Biochemist: What stands out at this site is a phenylalanine in a target loop, with an aspartate before it and a leucine and an isoleucine after it. The target is an archaeal acylphosphatase, a small enzyme that cleaves acyl phosphates, and the binder is a minibinder of two strands and two main helices.
Target sequence: MPSNVVRARILASGSVQGVGYRYKVARDARKLGIRGTVRNLDDGRVEIFCEADDRKQLDEFVREIGRSDFLIVVEDVQVMLEGQPGYGSHPNQSQKFDVEF
Starting binder sequence: SDEEKEDENGEIVATEPYAVEIVKNNRKRVLKKLKKMRKKNAEMSDDDFRKAVLKKIFKFLGLKEGKKLEAEISSIVDEVLAA

Predicted structure:
Amino acid sequence: MPSNVVRARILASGSVQGVGYRYKVARDARKLGIRGTVRNLDDGRVEIFCEADDRKQLDEFVREIGRSDFLIVVEDVQVMLEGQPGYGSHPNQSQKFDVEF
Amino acid sequence: SDEEKEDENGEIVATEPYAVEIVKNNRKRVLKKLKKMRKKNAEMSDDDFRKAVLKKIFKFLGLKEGKKLEAEISSIVDEVLAA
């Protein structure tokens, strides 16, 4: 049911910039049907704004983007749901998942 | 962006120049990981090891081909095999 849509801001920490992580996130998102954006922050973290059909889909996405692989080392994944402190404004424009700079 | 493109399936992947930059900027880490991979596959021929490494890293970066990327990776494999 469309009424179960969840939105989140996610902050990933670790060896996550300059190692192909944004592309892994985008691939994971498109595979799972997650909408949103991913970008590098100046402090070395990666920021994701995402929209999922339900909480189960969001949880699966969070598990996938938290997996380390080769040069990618994910040390922490912080999730802030819409309406929680730290979420901010959701850029609610994309029907797909995009990489931003 | 010149760092990324969409492949034939619409998936976002790194461009070859950016993929080369990733490998160059992380050369020591790649070398260390390939040395561990060689140790775990000591009975594999040099040629088969090179092919396995190329397949792994191209899949990791989401690229099907790239002569400059192949050359960059092969230079690291050469260093592993020479040790």
How does the starting design meet that phenylalanine?

Structural biologist: It is F70, and binder helices 1 and 2 both lean on it through V30, K33, K56, I57 and F60. Binder I22 and N26 reach the neighboring G18-V19 loop, while the binder strands cover target Y23, R30 and V99. Everything here, structures and binding effects alike, is inferred by computation; none of it has been observed in an experiment.

Biochemist: Round 1 pairs R29K with K33R, both on helix 1 of the binder. Each swaps one positive side chain for another. What follows?

Structural biologist: The pair is predicted to impair binding, so the starting design remains the current lead. R29 hydrogen-bonds to the backbone of target L71 and rests against that residue; K29 keeps only a faint contact with L71 and S15. R33 preserves K33's hydrogen bond to the backbone of F70. Lysine's smaller polar group may serve L71 less well, but this round alone can't separate the two mutations.

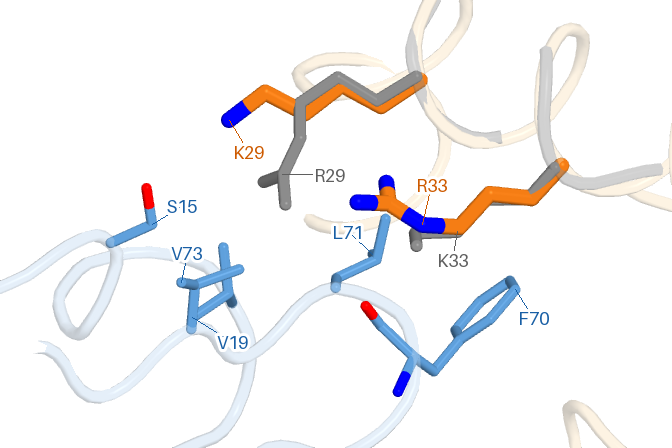
Close-up of R29K and K33R on the binder, old side chains gray and new ones orange, with target residues S15, V19, F70, L71 and V73 in blue. Dashes in these pictures mark polar contacts in a single prediction; the text follows the consensus of the predictions, so the two can differ.

Biochemist: Round 2 keeps K33R but joins it to E4V, on binder strand 1. How does that pair do?

Structural biologist: It is predicted to be harmless but no gain, and the lead stays put. E4 lies against target Y23, V99 and F101; V4 holds Y23 and F101 but loses V99, as does I12 nearby. R33 again keeps the F70 contact. Since K33R is tolerated here, R29K looks the likelier problem in round 1, though that is an inference across different pairs.

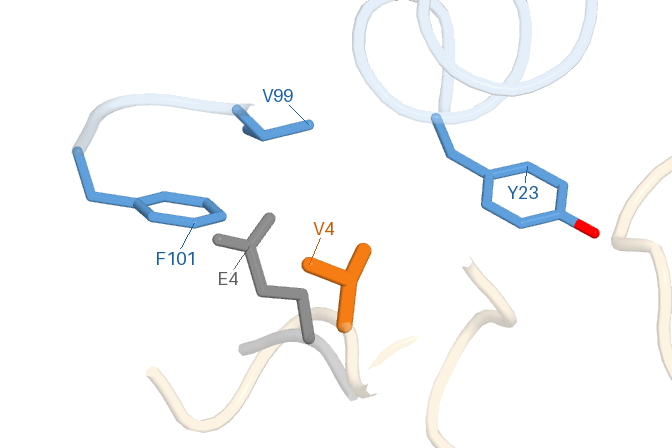
Close-up of E4V on the binder, with target residues Y23, V99 and F101.

Biochemist: Round 3 is E11L, on strand 2, trading a negative charge for a greasy side chain. The result?

Structural biologist: The calculation is indifferent, and E11L is not carried forward. E11 has only marginal contact with target R27 and R30, whereas L11 lies along K31. Elsewhere, E4 loses F101 and I12 loses V99. The new contact may simply offset those small losses.

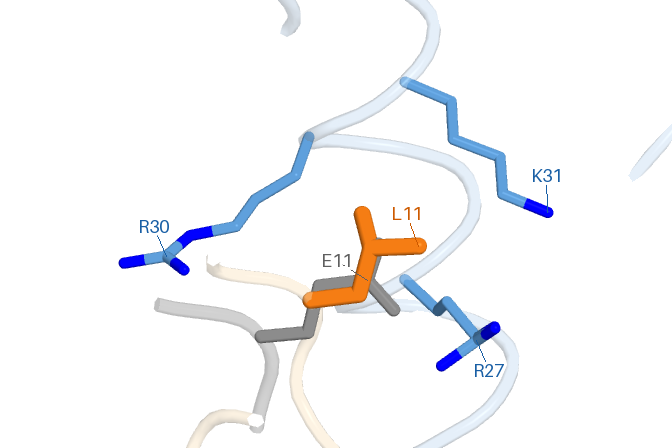
Close-up of E11L on the binder, with target residues R27, R30 and K31.

Biochemist: Round 4 is V30L, on helix 1, which makes a hydrophobic side chain larger. What does the model say?

Structural biologist: V30L is disfavored by the calculation, and V30 stays. Both the old and the new side chain touch target F70 and L71, so the contacts don't explain the drop. Leucine's extra bulk may fit less comfortably there.

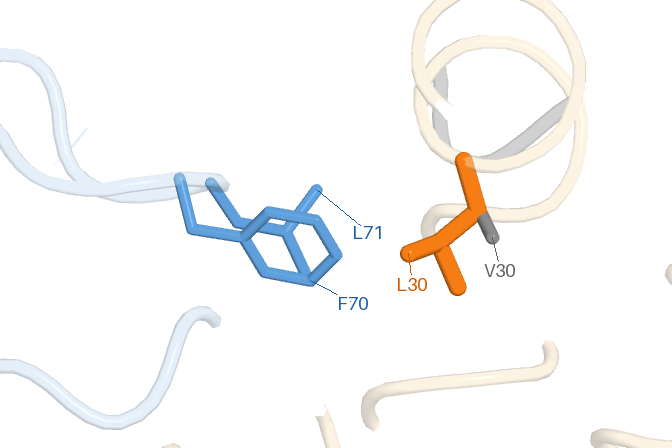
Close-up of V30L on the binder, with target residues F70 and L71.

Biochemist: Round 5 returns to strand 1 with E4D, the same charge on a shorter side chain. And?

Structural biologist: Predicted binding is essentially unchanged, and the lead stands. D4 still meets target Y23 and F101 but gives up V99, as a shorter side chain might. Nearby, S1 loses F101 and E3 loses its salt bridge with R22, with little apparent cost.

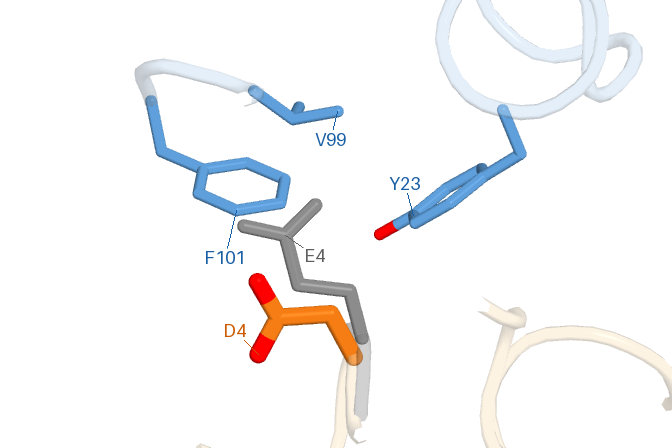
Close-up of E4D on the binder, with target residues Y23, V99 and F101.

Biochemist: Round 6 combines A14S on strand 2 with F60L on helix 2. How do they fare?

Structural biologist: Together they are expected to hurt binding, and neither is kept. S14 still sits against target Y23, as A14 does. F60 spans D69, F70, L71 and I72, and its backbone hydrogen-bonds to R27; L60 retains only F70. New salt bridges, E6 to K96 and K56 to D69, don't make up the difference, nor does L34's new contact with F70. Leucine's smaller, non-aromatic side chain may cover the loop poorly, but A14S can't be cleared.

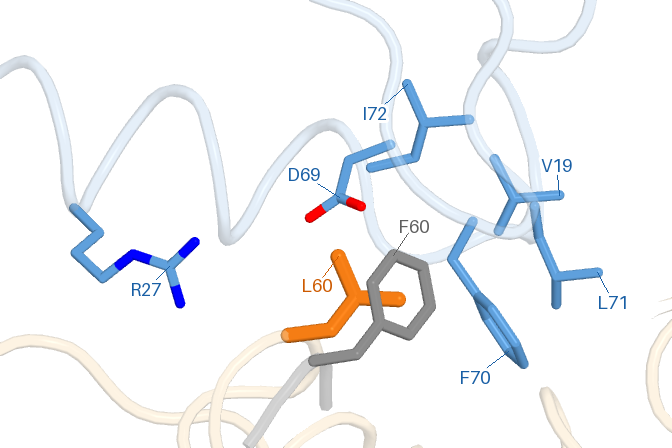
Close-up of F60L on the binder, with target residues V19, R27, D69, F70, L71 and I72.

Biochemist: Round 7 changes the same two positions, as A14I and F60Y. What happens?

Structural biologist: This pair is predicted to improve binding, and both mutations are carried forward in a new current lead. I14 stays against target Y23 with a larger hydrophobic side chain. Y60 keeps all four loop residues, D69 through I72, and its side chain hydrogen-bonds to the backbone of V19, while the backbone bond to R27 goes. E6 also gains a salt bridge with K96, and E3 loses its backbone bond to Y23. Tyrosine's pairing of an aromatic ring with a polar hydroxyl may help, but the credit is shared.

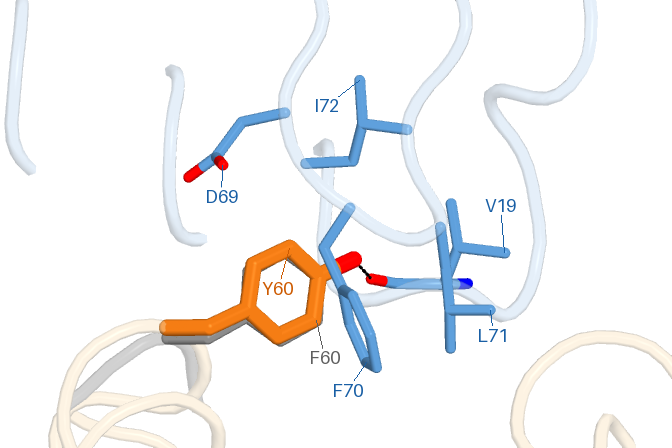
Close-up of F60Y on the binder, with target residues V19, D69, F70, L71 and I72.

Biochemist: Round 8 applies E3D, in the binder's first loop, and I22D, on helix 1, to that lead. The outcome?

Structural biologist: The pair is predicted to be severely harmful, and the lead is unchanged. Before, E3 forms a salt bridge with target R22 and touches F101, while I22 sits against V19. Afterward the model can't place the binder reliably, so there are no new contacts to read. A charge where I22 meets a hydrophobic valine is a plausible cause, but E3D is also present.

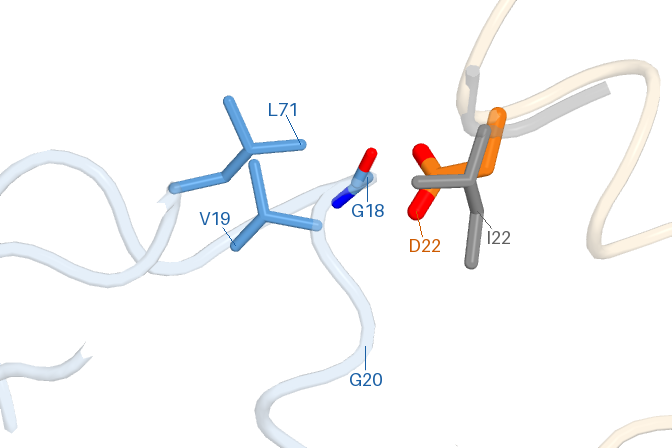
Close-up of I22D on the binder, with the variant laid onto the earlier design's pose and target residues G18, V19, G20 and L71 shown.

Biochemist: Round 9 tests position 22 alone, with I22Q, which is polar but uncharged. Does the model accept it?

Structural biologist: No; I22Q is strongly disfavored by the calculation, and I22 stays. Its contact with target V19 can't be compared with a new one, because the predicted placement is again unreliable. With only one mutation, the effect belongs to position 22: polarity seems costly there even without charge.

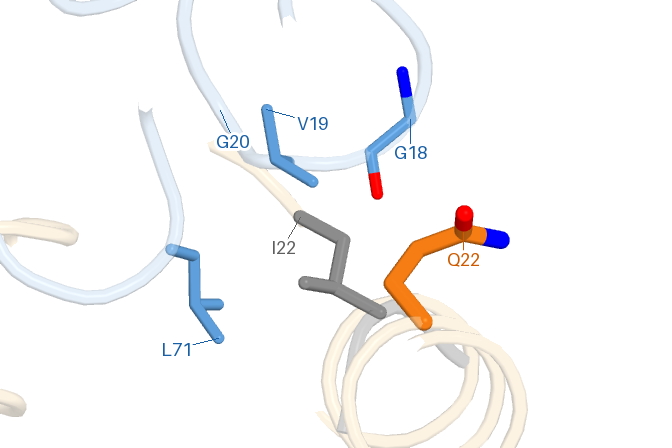
Close-up of I22Q on the binder, with target residues G18, V19, G20 and L71.

Biochemist: Round 10 joins I14L on strand 2 with V30D on helix 1. What is the verdict?

Structural biologist: A large predicted loss, so both are dropped. In the lead, I14 touches target Y23 and V30 touches F70 and L71; the variant gives no dependable arrangement to compare. A negative charge facing F70 and L71 would be a poor match, but the round doesn't isolate V30D from I14L.

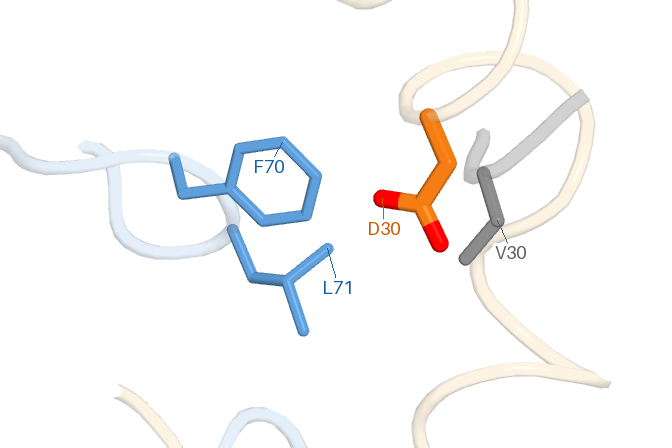
Close-up of V30D on the binder, with target residues F70 and L71.

Biochemist: Round 11 takes position 30 to threonine, V30T, alongside E4V. How does that compare?

Structural biologist: The two are predicted to be harmless together, with no gain to carry forward. V4 touches target Y23 and F101, where E4 in this lead touches only Y23. T30 has just a slight hold on F70 and L71, and I12 loses Y23. Threonine is close to valine in size and uncharged, which may be why it is tolerated.

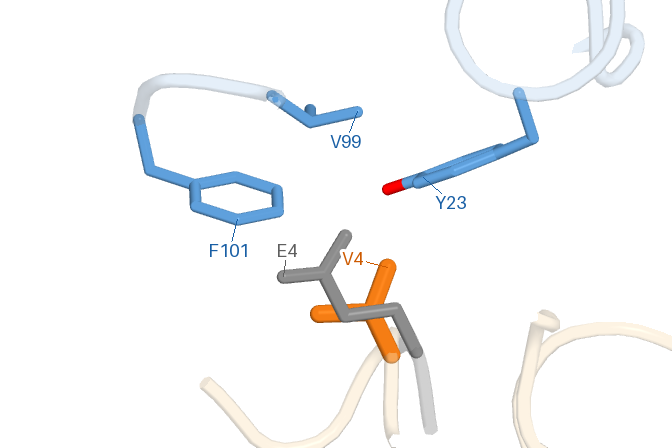
Close-up of E4V on the binder, with target residues Y23, V99 and F101.

Biochemist: Round 12 is K33G, which removes a whole side chain from helix 1. What does that do?

Structural biologist: Very little: predicted binding holds level, and K33 stays in the lead. K33 hydrogen-bonds to the backbone of target F70 and lies against it, while G33 has no lasting contact with the target. That bond seems to contribute little in the calculation, which also fits the ease with which K33R passes in round 2.

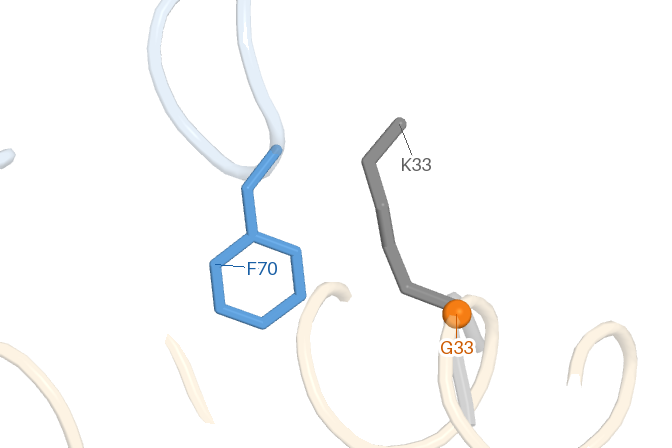
Close-up of K33G on the binder, with target residue F70.

Biochemist: Round 13 brings S1A, at the start of the binder, together with I14V on strand 2. Any effect?

Structural biologist: None to speak of in the calculation, so the lead is kept. A1 loses S1's contact with target F101, and E3 lets go of F101 too. V14 still rests on Y23. Valine is only slightly smaller than isoleucine, which may explain why it passes.

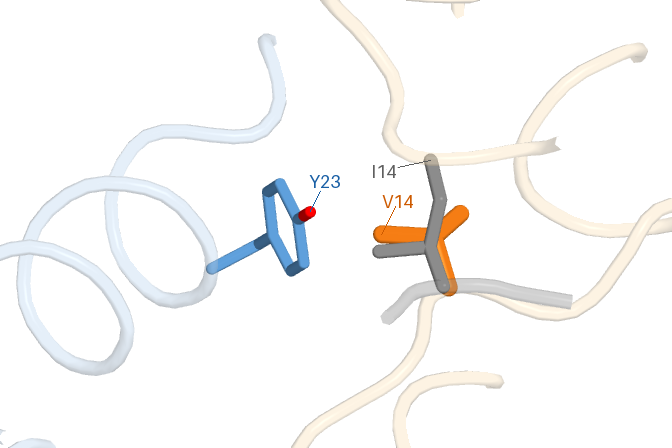
Close-up of I14V on the binder, with target residue Y23.

Biochemist: Round 14 sets E4D beside I22H. Where does that land?

Structural biologist: Far below the lead in predicted binding, and neither mutation is kept. E4 touches target Y23 and I22 touches V19 beforehand; the variant's own placement is too uncertain to interpret. E4D is harmless on the starting design, so suspicion falls on I22H, another polar replacement, without proof from this pair.

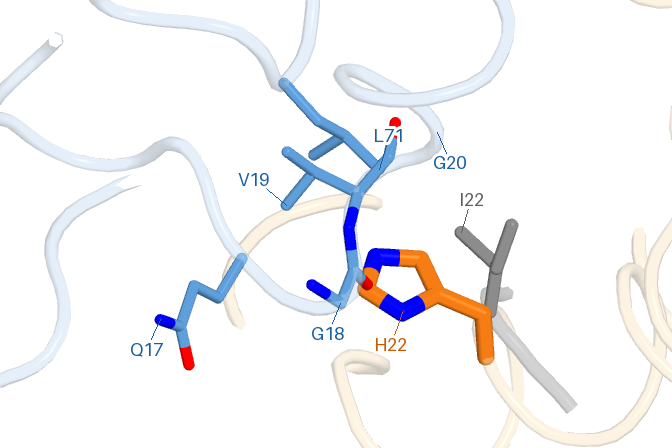
Close-up of I22H on the binder, with the variant laid onto the earlier design's pose and target residues Q17, G18, V19, G20 and L71 shown.

Biochemist: Round 15 is E4F, putting an aromatic ring on strand 1. What comes of it?

Structural biologist: E4F is favored by the calculation and becomes part of the current lead. E4 touches only target Y23, while F4 reaches R22, Y23 and V99. I12 moves from Y23 to D98, I22 adds G18, and E3 loses F101. A large aromatic side chain probably covers more of this patch than valine or aspartate, both of which leave predicted binding level.

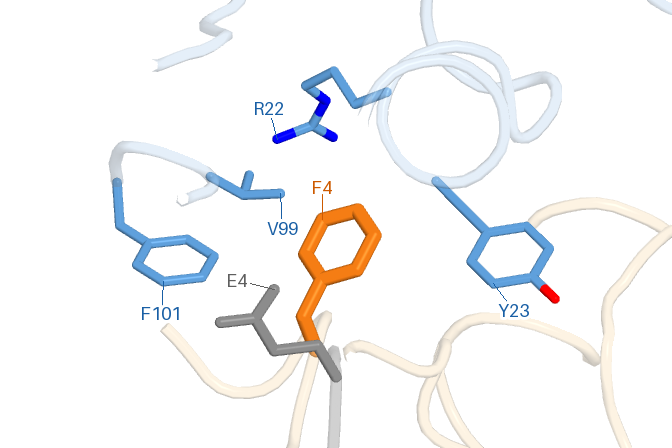
Close-up of E4F on the binder, with target residues R22, Y23, V99 and F101.

Biochemist: Round 16 is I57V, a small trim on helix 2. Does it matter?

Structural biologist: Not noticeably; it is predicted to be harmless, and I57 remains. Either side chain sits against target F70. The two are both hydrophobic and close in size, which may be enough here.

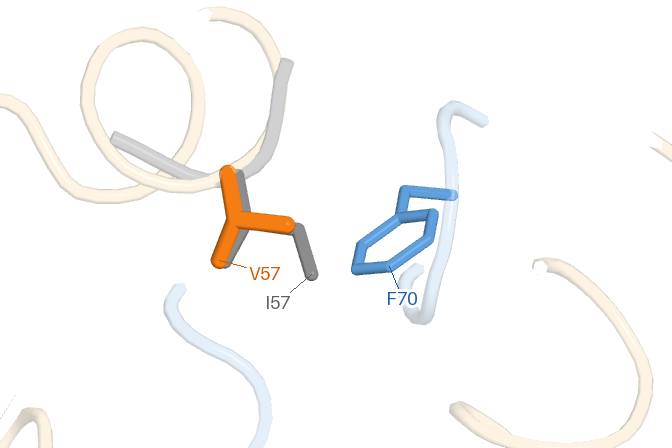
Close-up of I57V on the binder, with target residue F70.

Biochemist: Round 17 is G62A, in the loop after helix 2. What changes?

Structural biologist: Predicted binding stays about where it is, so G62 is retained. G62 only grazes target Y23, while A62 rests on R27. E3 gains a hydrogen bond to Y23 and contact with F101, and I12 regains Y23. Against that, F4 loses R22 and I12 loses D98 and V99. Gains and losses may roughly cancel.

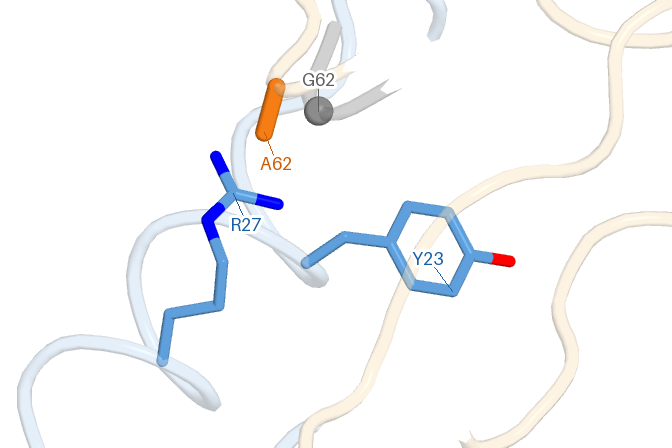
Close-up of G62A on the binder, with target residues Y23 and R27.

Biochemist: So which design is best overall?

Structural biologist: The round 15 lead, carrying A14I, F60Y and E4F. It is predicted to bind far better than the starting design, and its modelled interface is confident.
Final binder sequence: SDEFKEDENGEIVITEPYAVEIVKNNRKRVLKKLKKMRKKNAEMSDDDFRKAVLKKIFKYLGLKEGKKLEAEISSIVDEVLAA

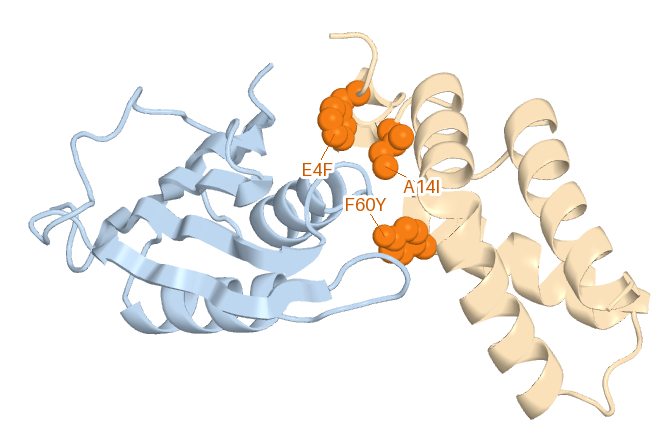
The whole final complex, with the target in pale blue, the binder in pale orange and the side chains that differ from the start as orange spheres.

Biochemist: What, then, does this target want from a binder?

Structural biologist: The predictions favor a hydrophobic side chain at binder position 22, against target G18 and V19. Isoleucine serves; glutamine alone is very harmful, and aspartate and histidine fail in pairs. At position 60, they favor a broad aromatic across D69 to I72. Tyrosine is in the best design, though its benefit is never separated from A14I.

Biochemist: And the strands?

Structural biologist: Phenylalanine is favored at position 4, over R22, Y23 and V99, while valine and aspartate merely match glutamate. Position 14, facing Y23, accepts isoleucine or valine.

Biochemist: What about the rest of helix 1?

Structural biologist: Keep valine at 30, beside F70 and L71: leucine is predicted to hurt, threonine passes alongside E4V, and aspartate is a risk seen only with I14L. Arginine at 29 looks worth keeping for L71's backbone, though lysine was tried only with K33R. Position 33 is freer, since even glycine is tolerated. Above all, avoid putting polar or charged groups where I22 meets the G18-V19 loop.